# A two-helix minibinder for a BlaI/MecI/CopY family regulator

A lone tryptophan, with a cysteine one helical turn away, marks the binding site on this BlaI/MecI/CopY family transcriptional regulator from Bacillota. The surface around it is mostly helical and mixes nonpolar side chains with polar and charged ones.

Target sequence: MEPIQLMSDSEKEIMEIIWDNGGRIYISELLEAVAEAGREWKRTTVRTFLTRLMEKGLLLGVRQGKNCEYRAAITKEEYLSGQARNFVEEVFDGNVKDLLASLIGPEKLETEEIEQLQSFWEKCREDMQ

Starting binder sequence: MLSEKIKRELEYALELLQNEYNRVMRKVEEKGYASPEDAKYLKQLAEAIKFVKSVLEENAAMQ

Modelled complex:
């Protein structure tokens, strides 16, 4: 089973809008919803996030004539379940970097934080035996 | 000591794992049995929950 790829905070906002709209949305409606949420994201910025979500397998773009409709590829519950499965696997493999990446994305990890968690991890794992 | 960022992420992980455990348990209750795969997954979830709690407790004890 392939691991779920994590979303950035901005990508989560877009996916939440799509999920709340019944799992699909046209680009014009998405831009309106983003603006109503108080975000001043340009159309090109939103398209960048949509492209990233599609590369992660979380979203599909469907062209219907001159319109583009975006459809969630998984439900929110499926995303959260996949996130939990990723985390469980990393706990048992003992890979602290991948464990943190399963929660917060690899770009948010700092070496010092990884090393601190590794120290606590090893101590707690020994106590469990 | 763990940074506040990592502590918050582990607290999120604990909630995520507990919710997933409950989801699987509801599925088992609805179908009336736990498959071997369900039982293994529930055990893995319980051990991960215990581990995250231990890490958070160890961090608190060092403060």
């Amino acid at each position: 089973m392939e691991p779920i790829q994590l979303m950035s905070d901005s990508e989560k906002e877009i996916m939440e809008i799509i999920w709340d709209n019944g799992g699909r949305i046209y680009i014009s409606e998405l831009l309106e919803a983003v603006a109503e949420a108080g975000r001043e994201w340009k159309r090109t910025t939103v398209r960048t996030f949509l492209t990233r979500l599609m590369e992660k397998g979380l979203l599909l773009g469907v062209r219907q004539g001159k319109n583009c409709e975006y459809r969630a590829a998984i439900t929110k519950e499926e995303y959260l379940s996949g996130q939990a499965r990723n985390f469980v696997e990393e706990v048992f493999d003992g890979n602290v970097k991948d464990l943190l990446a399963s929660l917060i994305g690899p770009e948010k990890l700092e070496t010092e934080e990884i090393e601190q968690l590794q120290s606590f991890w090893e101590k707690c794992r020994e106590d469990m035996q | 000591m763990l940074s506040e960022k990592i502590k918050r992420e582990l607290e999120y992980a604990l909630e995520l794992l507990q919710n997933e455990y409950n989801r699987v348990m509801r599925k088992v209750e609805e179908k009336g049995y736990a498959s071997p795969e369900d039982a293994k997954y529930l055990k893995q979830l319980a051990e991960a929950i215990k581990f995250v709690k231990s890490v958070l407790e160890e961090n608190a004890a060092m403060q």

All structures and binding effects described here were computed, and none was measured.

The 63-residue binder began with a short loop near the target's Glu113, Gln116, Leu117 and Phe120. Its first helix crossed target residues Ile104, Phe87 and Ser81, and its second ran from the target's Arg85 past Trp121 to Phe120. Each variant was compared with the template, meaning the best design up to that point. Mutations always refer to the binder.

## Y41F and E58F

Combining Y41F with E58F weakened predicted binding. Binder position 41 lost its hydroxyl but still lay against the target's Arg85. Phe58 reached target residues Cys124 and Asp127 in addition to Phe120 and Lys123, but gave up the salt bridge to Lys123. Bulk beside those charged residues may have been unhelpful, although the two mutations cannot be judged separately.

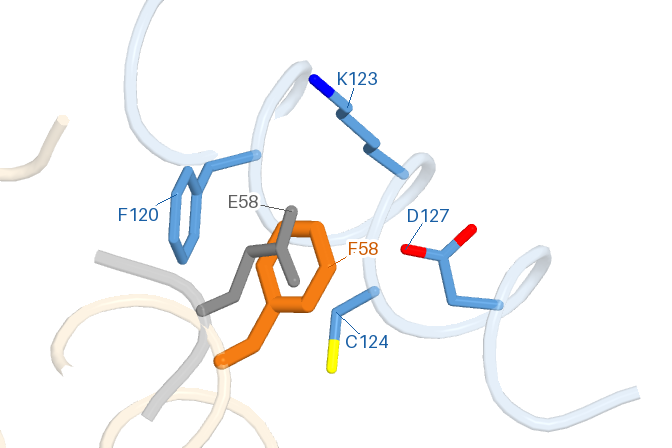
E58F is shown with Phe120, Lys123, Cys124 and Asp127, with the old side chain in gray, the new one in orange and target residues in blue. In every panel, a dashed line is a polar contact in that particular model; the text goes by what most predictions agree on, which may be fewer bonds.

## L16I

Predicted binding was weaker with L16I. Isoleucine touched the target's Leu80, Gln83 and Ala84, as leucine had, but the hydrogen bond from binder Tyr12 to Gln83 disappeared. Isoleucine branches closer to the backbone, and that difference in shape may have disturbed the neighboring fit.

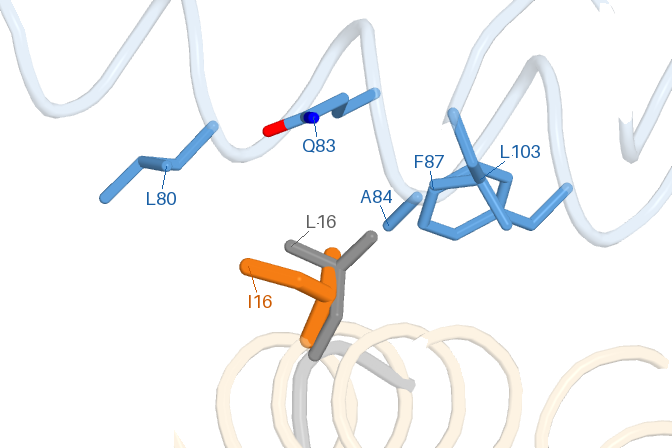
L16I is shown among target residues Leu80, Gln83, Ala84, Phe87 and Leu103.

## L2K

L2K also gave weaker predicted binding. In the binder's opening loop, Leu2 had rested against target residues Gln116, Leu117 and Phe120. The lysine variant could not be placed reliably, so its contacts are unknown, but a charged side chain is plausibly a poor match for this largely nonpolar patch.

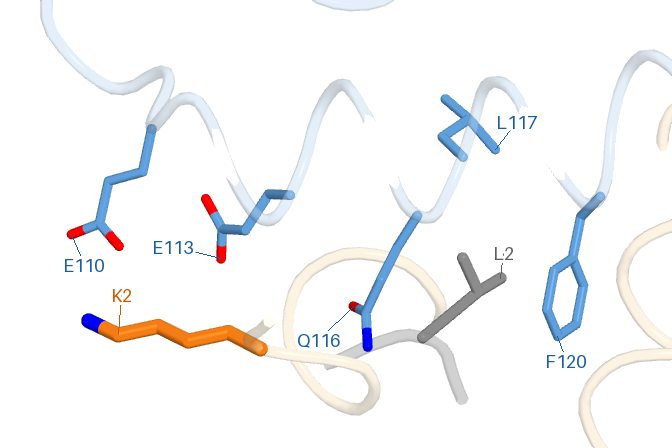
The L2K variant is laid onto the earlier design's pose, beside target residues Glu110, Glu113, Gln116, Leu117 and Phe120.

## I6G and Y12F

With I6G and Y12F together, predicted binding became much weaker, and the binder's placement was uncertain. Ile6 had contacted the target's Leu100 and Glu113, while Tyr12 had hydrogen-bonded to the target's Gln83. Glycine removes a side chain and tends to loosen a helix, and phenylalanine lacks the bonding hydroxyl. Either loss could have mattered.

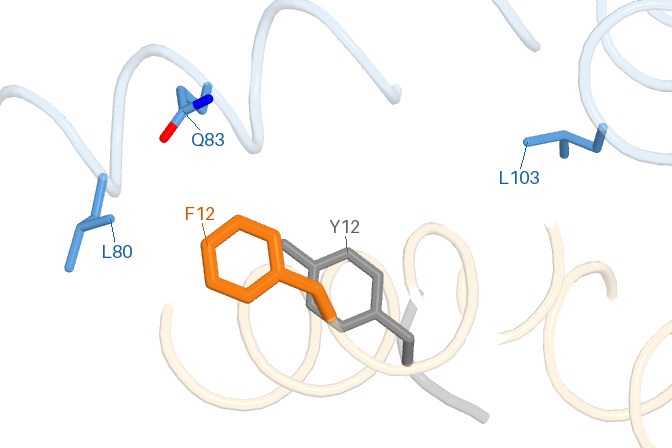
Y12F is shown near target residues Leu80, Gln83 and Leu103.

## S54N

S54N left predicted binding essentially unchanged. Asparagine met the target's Cys124 just as serine had, suggesting room for either small polar residue. Farther away, binder Leu2 lost contact with the target's Gln116 and Phe120 at no evident net cost. The starting design remained the template.

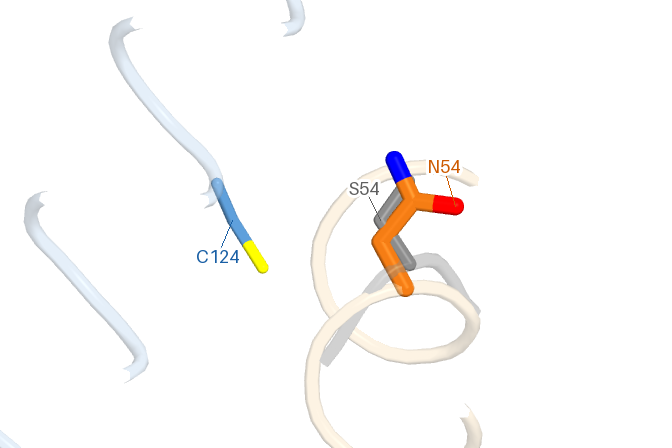
S54N is shown next to the target's Cys124.

## E9D and F51T

The pair E9D and F51T made predicted binding far weaker. Glu9 had lain along the target's Leu103 and Ile104, and Phe51 among target residues Val91, Trp121, Cys124 and Met128. No dependable model of the complex emerged. Both replacements are shorter and offer less nonpolar surface, so either might have left a hydrophobic patch poorly covered.

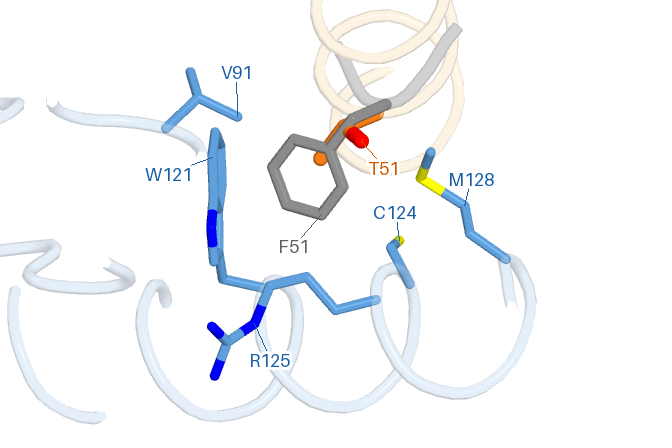
F51T is shown with target residues Val91, Trp121, Cys124, Arg125 and Met128.

## F51M

F51M made predicted binding far stronger. Methionine kept the contacts with target residues Trp121, Cys124 and Met128 and exchanged Val91 for Arg125. Binder Val55 also reached Trp121, while binder Met1 lost a backbone hydrogen bond to the target's Gln116.

A flexible nonpolar chain probably followed this surface better than a rigid ring, perhaps letting the second helix settle against the tryptophan. This variant became the template.

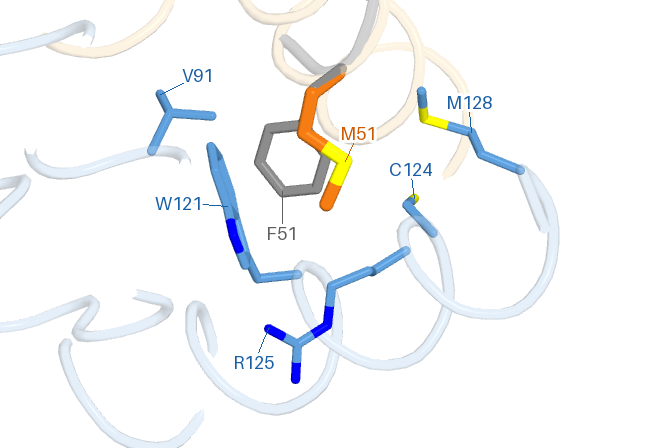
F51M is shown among target residues Val91, Trp121, Cys124, Arg125 and Met128.

## L2H

Predicted binding was much weaker after L2H. His2 made a backbone hydrogen bond to the target's Glu113, but leucine's contacts with target residues Gln116, Leu117 and Phe120 were gone. Binder Ser3 also lost its hydrogen bond to Glu113, and binder Lys5 its salt bridge. The leucine may therefore have been anchoring the loop so that its neighbors could make their polar interactions.

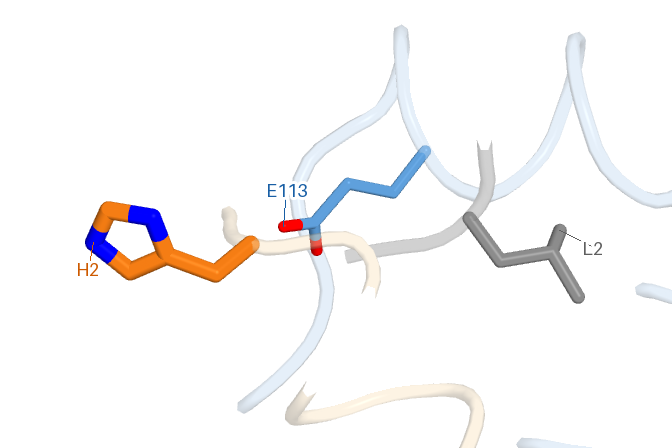
L2H is shown near the target's Glu113, with the old binder laid onto the new pose.

## E47K and A48K

Introducing E47K and A48K together greatly weakened predicted binding and left the binder's position unresolved. Glu47 had leaned on the target's Phe92, and Ala48 on the target's Val91. Two long, positively charged side chains probably suited this nonpolar ridge poorly, though their individual effects are unknown.

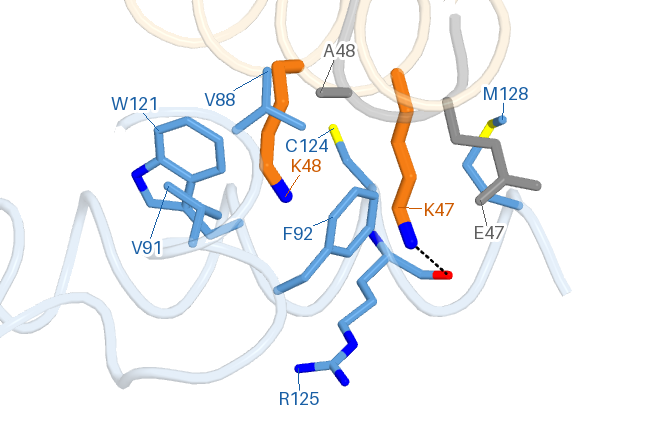
A48K and E47K are shown with target residues Val88, Val91, Phe92, Trp121, Cys124, Arg125 and Met128.

## L16M and A48L

L16M with A48L likewise produced far weaker predicted binding, with no trustworthy binding geometry. Leu16 had fitted against target residues Leu80, Gln83 and Ala84, and Ala48 against the target's Val91. Both positions stayed nonpolar, which points toward shape: leucine may have crowded Val91, or methionine may have fitted less well at position 16.

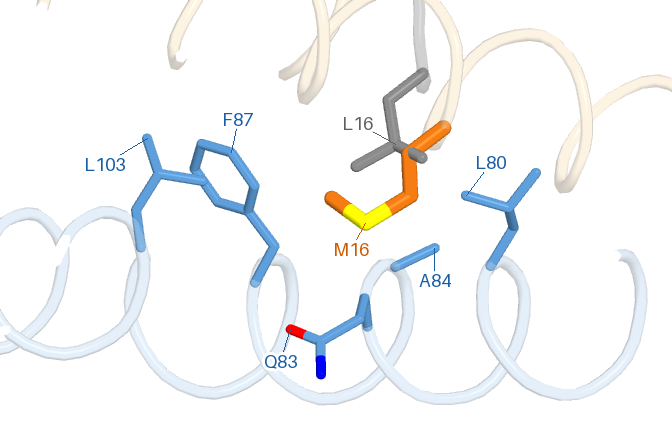
L16M is shown with target residues Leu80, Gln83, Ala84, Phe87 and Leu103.

## E20A and E47Q

Much weaker predicted binding followed E20A and E47Q. Glu20 had hydrogen-bonded to the target's Ser81 and touched the target's Ala84, whereas alanine only grazed Ala84. Gln47 preserved the contact with the target's Phe92. A new salt bridge from binder Arg23 to target Glu77 did not compensate. The lost hydrogen bond is a plausible cause, but E20A was not tested alone.

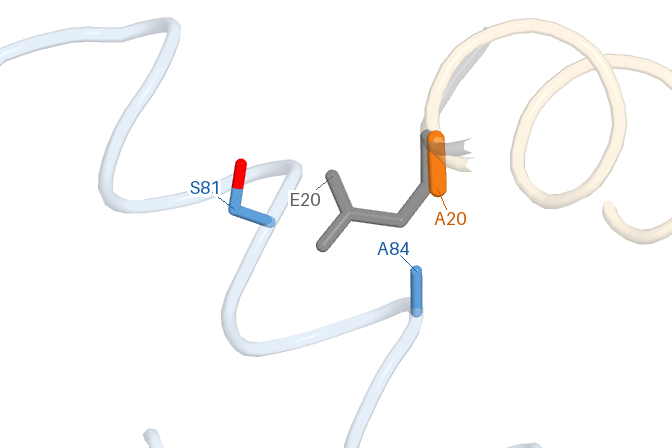
E20A is shown beside target residues Ser81 and Ala84.

## I6Q

On its own, I6Q weakened predicted binding sharply. Ile6 had touched target residues Leu100, Glu113 and Leu117. Glutamine let go of Leu100 and formed hydrogen bonds to the target's Gln116 and the backbone of Glu113, while binder Ser3 lost its own bond to Glu113. Polar groups must shed water to enter an interface, and here the new bonds apparently did not repay the loss of hydrophobic fit.

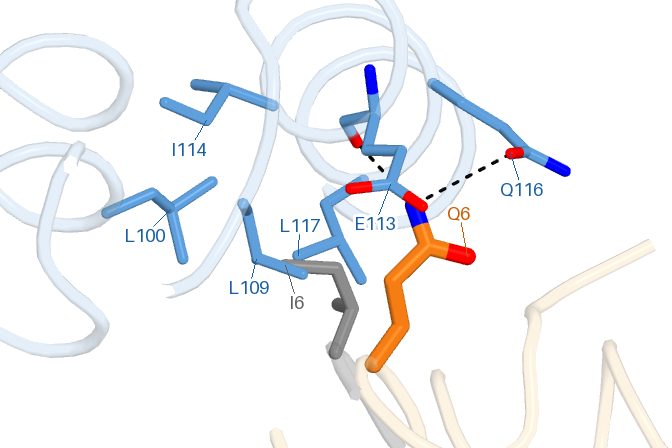
I6Q is shown among target residues Leu100, Leu109, Glu113, Ile114, Gln116 and Leu117.

## L16F and M51N

Predicted binding became far weaker when L16F accompanied M51N, and the complex could not be modelled with confidence. A ring may have been too bulky for leucine's place by the target's Leu80, Gln83 and Ala84. Asparagine, short and polar, also seems ill suited to methionine's place by the target's Trp121 and Met128. Either or both could account for the result.

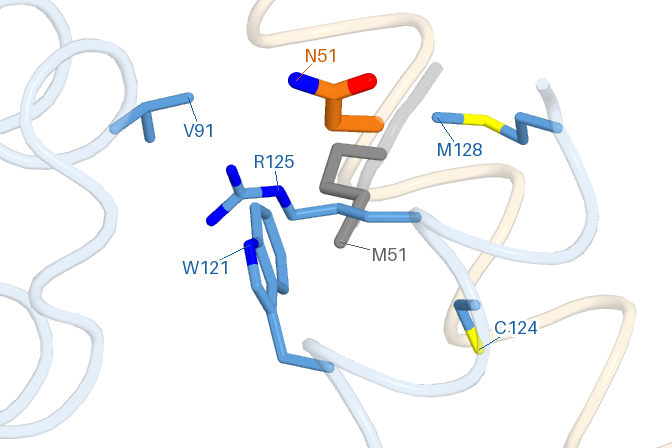
M51N is shown with target residues Val91, Trp121, Cys124, Arg125 and Met128.

## L17I and A48G

The variant carrying L17I and A48G had weaker predicted binding. Ile17 retained the target's Phe87 and added the target's Val88, but Gly48 had almost no contact with the target's Val91. Removing alanine's methyl group may have left a gap or made the helix less stable, although both mutations could have contributed.

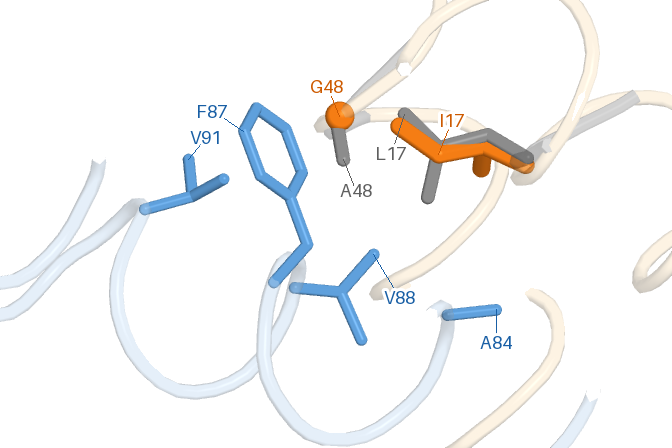
L17I and A48G are shown with target residues Ala84, Phe87, Val88 and Val91.

## E9L and Y41W

Together, E9L and Y41W strengthened predicted binding. Leu9 met the target's Ile104 as glutamate had, now without a charge beside that nonpolar residue. Trp41 spread across target residues Ala84, Arg85 and Val88, where tyrosine had reached only Arg85, and binder Gln44 and Leu45 lost contact with Val88.

Better hydrophobic matching and broader coverage are both plausible explanations, and neither was isolated. Both mutations joined Met51 in the template.

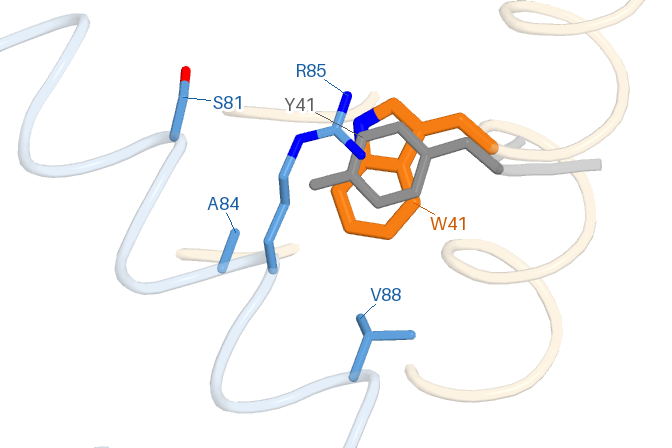
Y41W is shown with target residues Ser81, Ala84, Arg85 and Val88.

## L17I

L17I alone made no appreciable difference to predicted binding, and the template was kept. Isoleucine maintained the contact with the target's Phe87, and binder Ala48 gained one with the target's Val88. This tolerance suggests that A48G drove the earlier weakening, with the caveat that the template had changed in between.

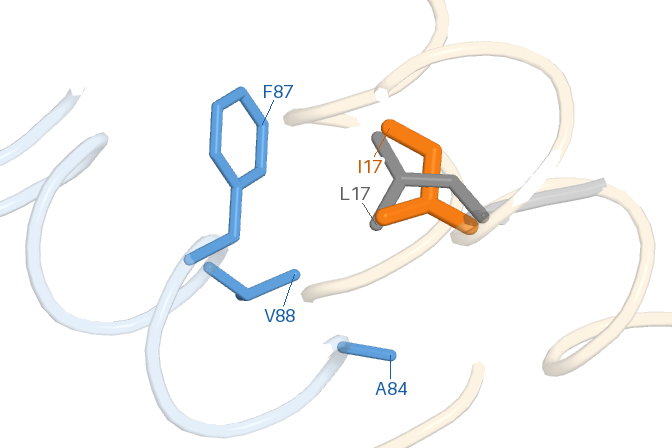
L17I is shown beside target residues Ala84, Phe87 and Val88.

## E47V and E58A

Predicted binding grew stronger with E47V and E58A. Valine took glutamate's place against the target's Phe92. Ala58 kept the target's Phe120 but gave up contact with target residues Cys124 and Lys123, including the salt bridge to the latter.

That salt bridge was thus dispensable in this combination, so its loss need not explain the earlier result with Phe58. Modest nonpolar side chains may suit these aromatic neighbors better than carboxylates do, though the gain belongs to the pair. Both mutations were carried into the template.

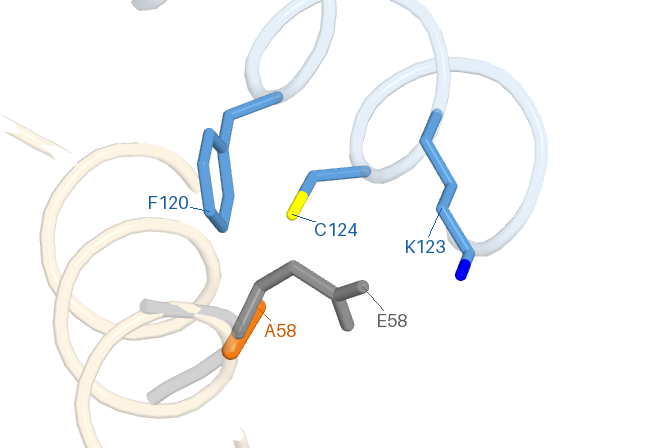
E58A is shown with target residues Phe120, Lys123 and Cys124.

## K5H and M51V

K5H combined with M51V gave weaker predicted binding. Lys5 had formed a salt bridge with the target's Glu113 and a hydrogen bond to the backbone of the target's Lys108, whereas histidine touched and hydrogen-bonded to Glu113 alone. Val51 kept target residues Trp121 and Met128 but lost Cys124 and Arg125. Both replacements had less reach, which may explain the decline.

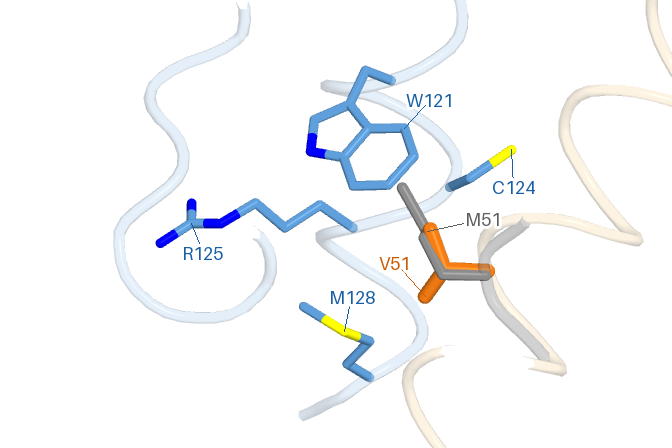
M51V is shown among target residues Trp121, Cys124, Arg125 and Met128.

## L2V and N59T

With L2V and N59T, predicted binding was weaker. Val2 still met the target's Gln116 and Phe120 but no longer reached the target's Leu117. Thr59 touched Phe120 as asparagine had. The shorter loop residue is the likelier cause, in keeping with the other substitutions of Leu2, but an effect of N59T cannot be excluded.

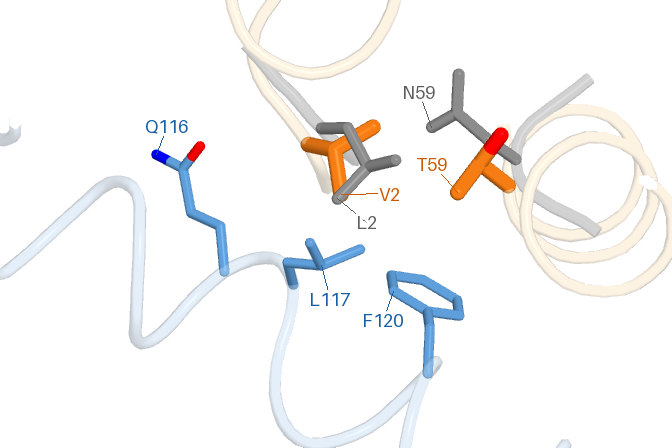
L2V and N59T are shown with target residues Gln116, Leu117 and Phe120.

## The resulting design

The best design overall carried E9L, Y41W, E47V, F51M and E58A. Its predicted binding was far stronger than that of the starting binder, and its interface was modelled with confidence.

Final binder sequence: MLSEKIKRLLEYALELLQNEYNRVMRKVEEKGYASPEDAKWLKQLAVAIKMVKSVLEANAAMQ

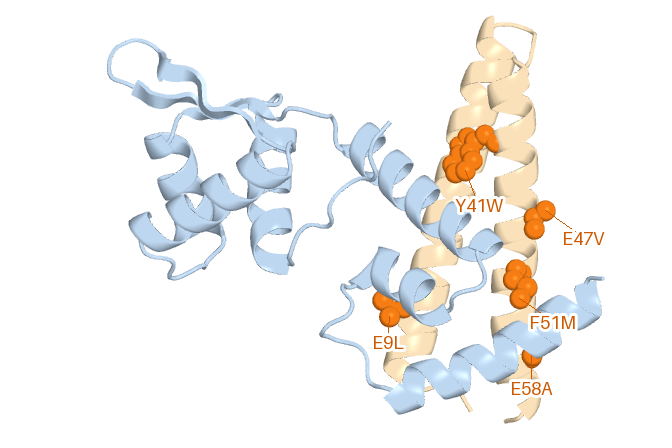
The whole final complex is shown with the target in pale blue, the binder in pale orange and the side chains that differ from the start as orange spheres.

## What this target wants from a binder

The predictions favored well-fitted nonpolar side chains, with the clearest single-mutation evidence at four binder positions. Position 51 preferred flexible methionine against the target's Trp121, Cys124, Arg125 and Met128. Leu2 suited the target's Leu117 and Phe120, Ile6 its Leu100 and Leu117, and Leu16 its Leu80, Gln83 and Ala84.

Paired mutations gave less direct support for binder Leu9 by target Ile104, a broad Trp41 over target Arg85 and Val88, Val47 by target Phe92, and a small Ala58 by target Phe120. Alanine appeared to be the appropriate size at binder position 48, facing target Val91. Binder positions 17 and 54 tolerated the conservative changes tried.

The favored designs also retained polar links from binder Ser3 and Lys5 to target Glu113, binder Tyr12 to target Gln83, and binder Glu20 and Arg23 to target Ser81, though none of these binder residues was mutated alone.

The predictions argued against polar or charged residues at binder positions 2 and 6, reshaping Leu16, shortening Met51, and enlarging or removing the side chain of Ala48. Extra hydrogen bonds or contacts did not guarantee stronger predicted binding, particularly when they came at the expense of a close hydrophobic fit.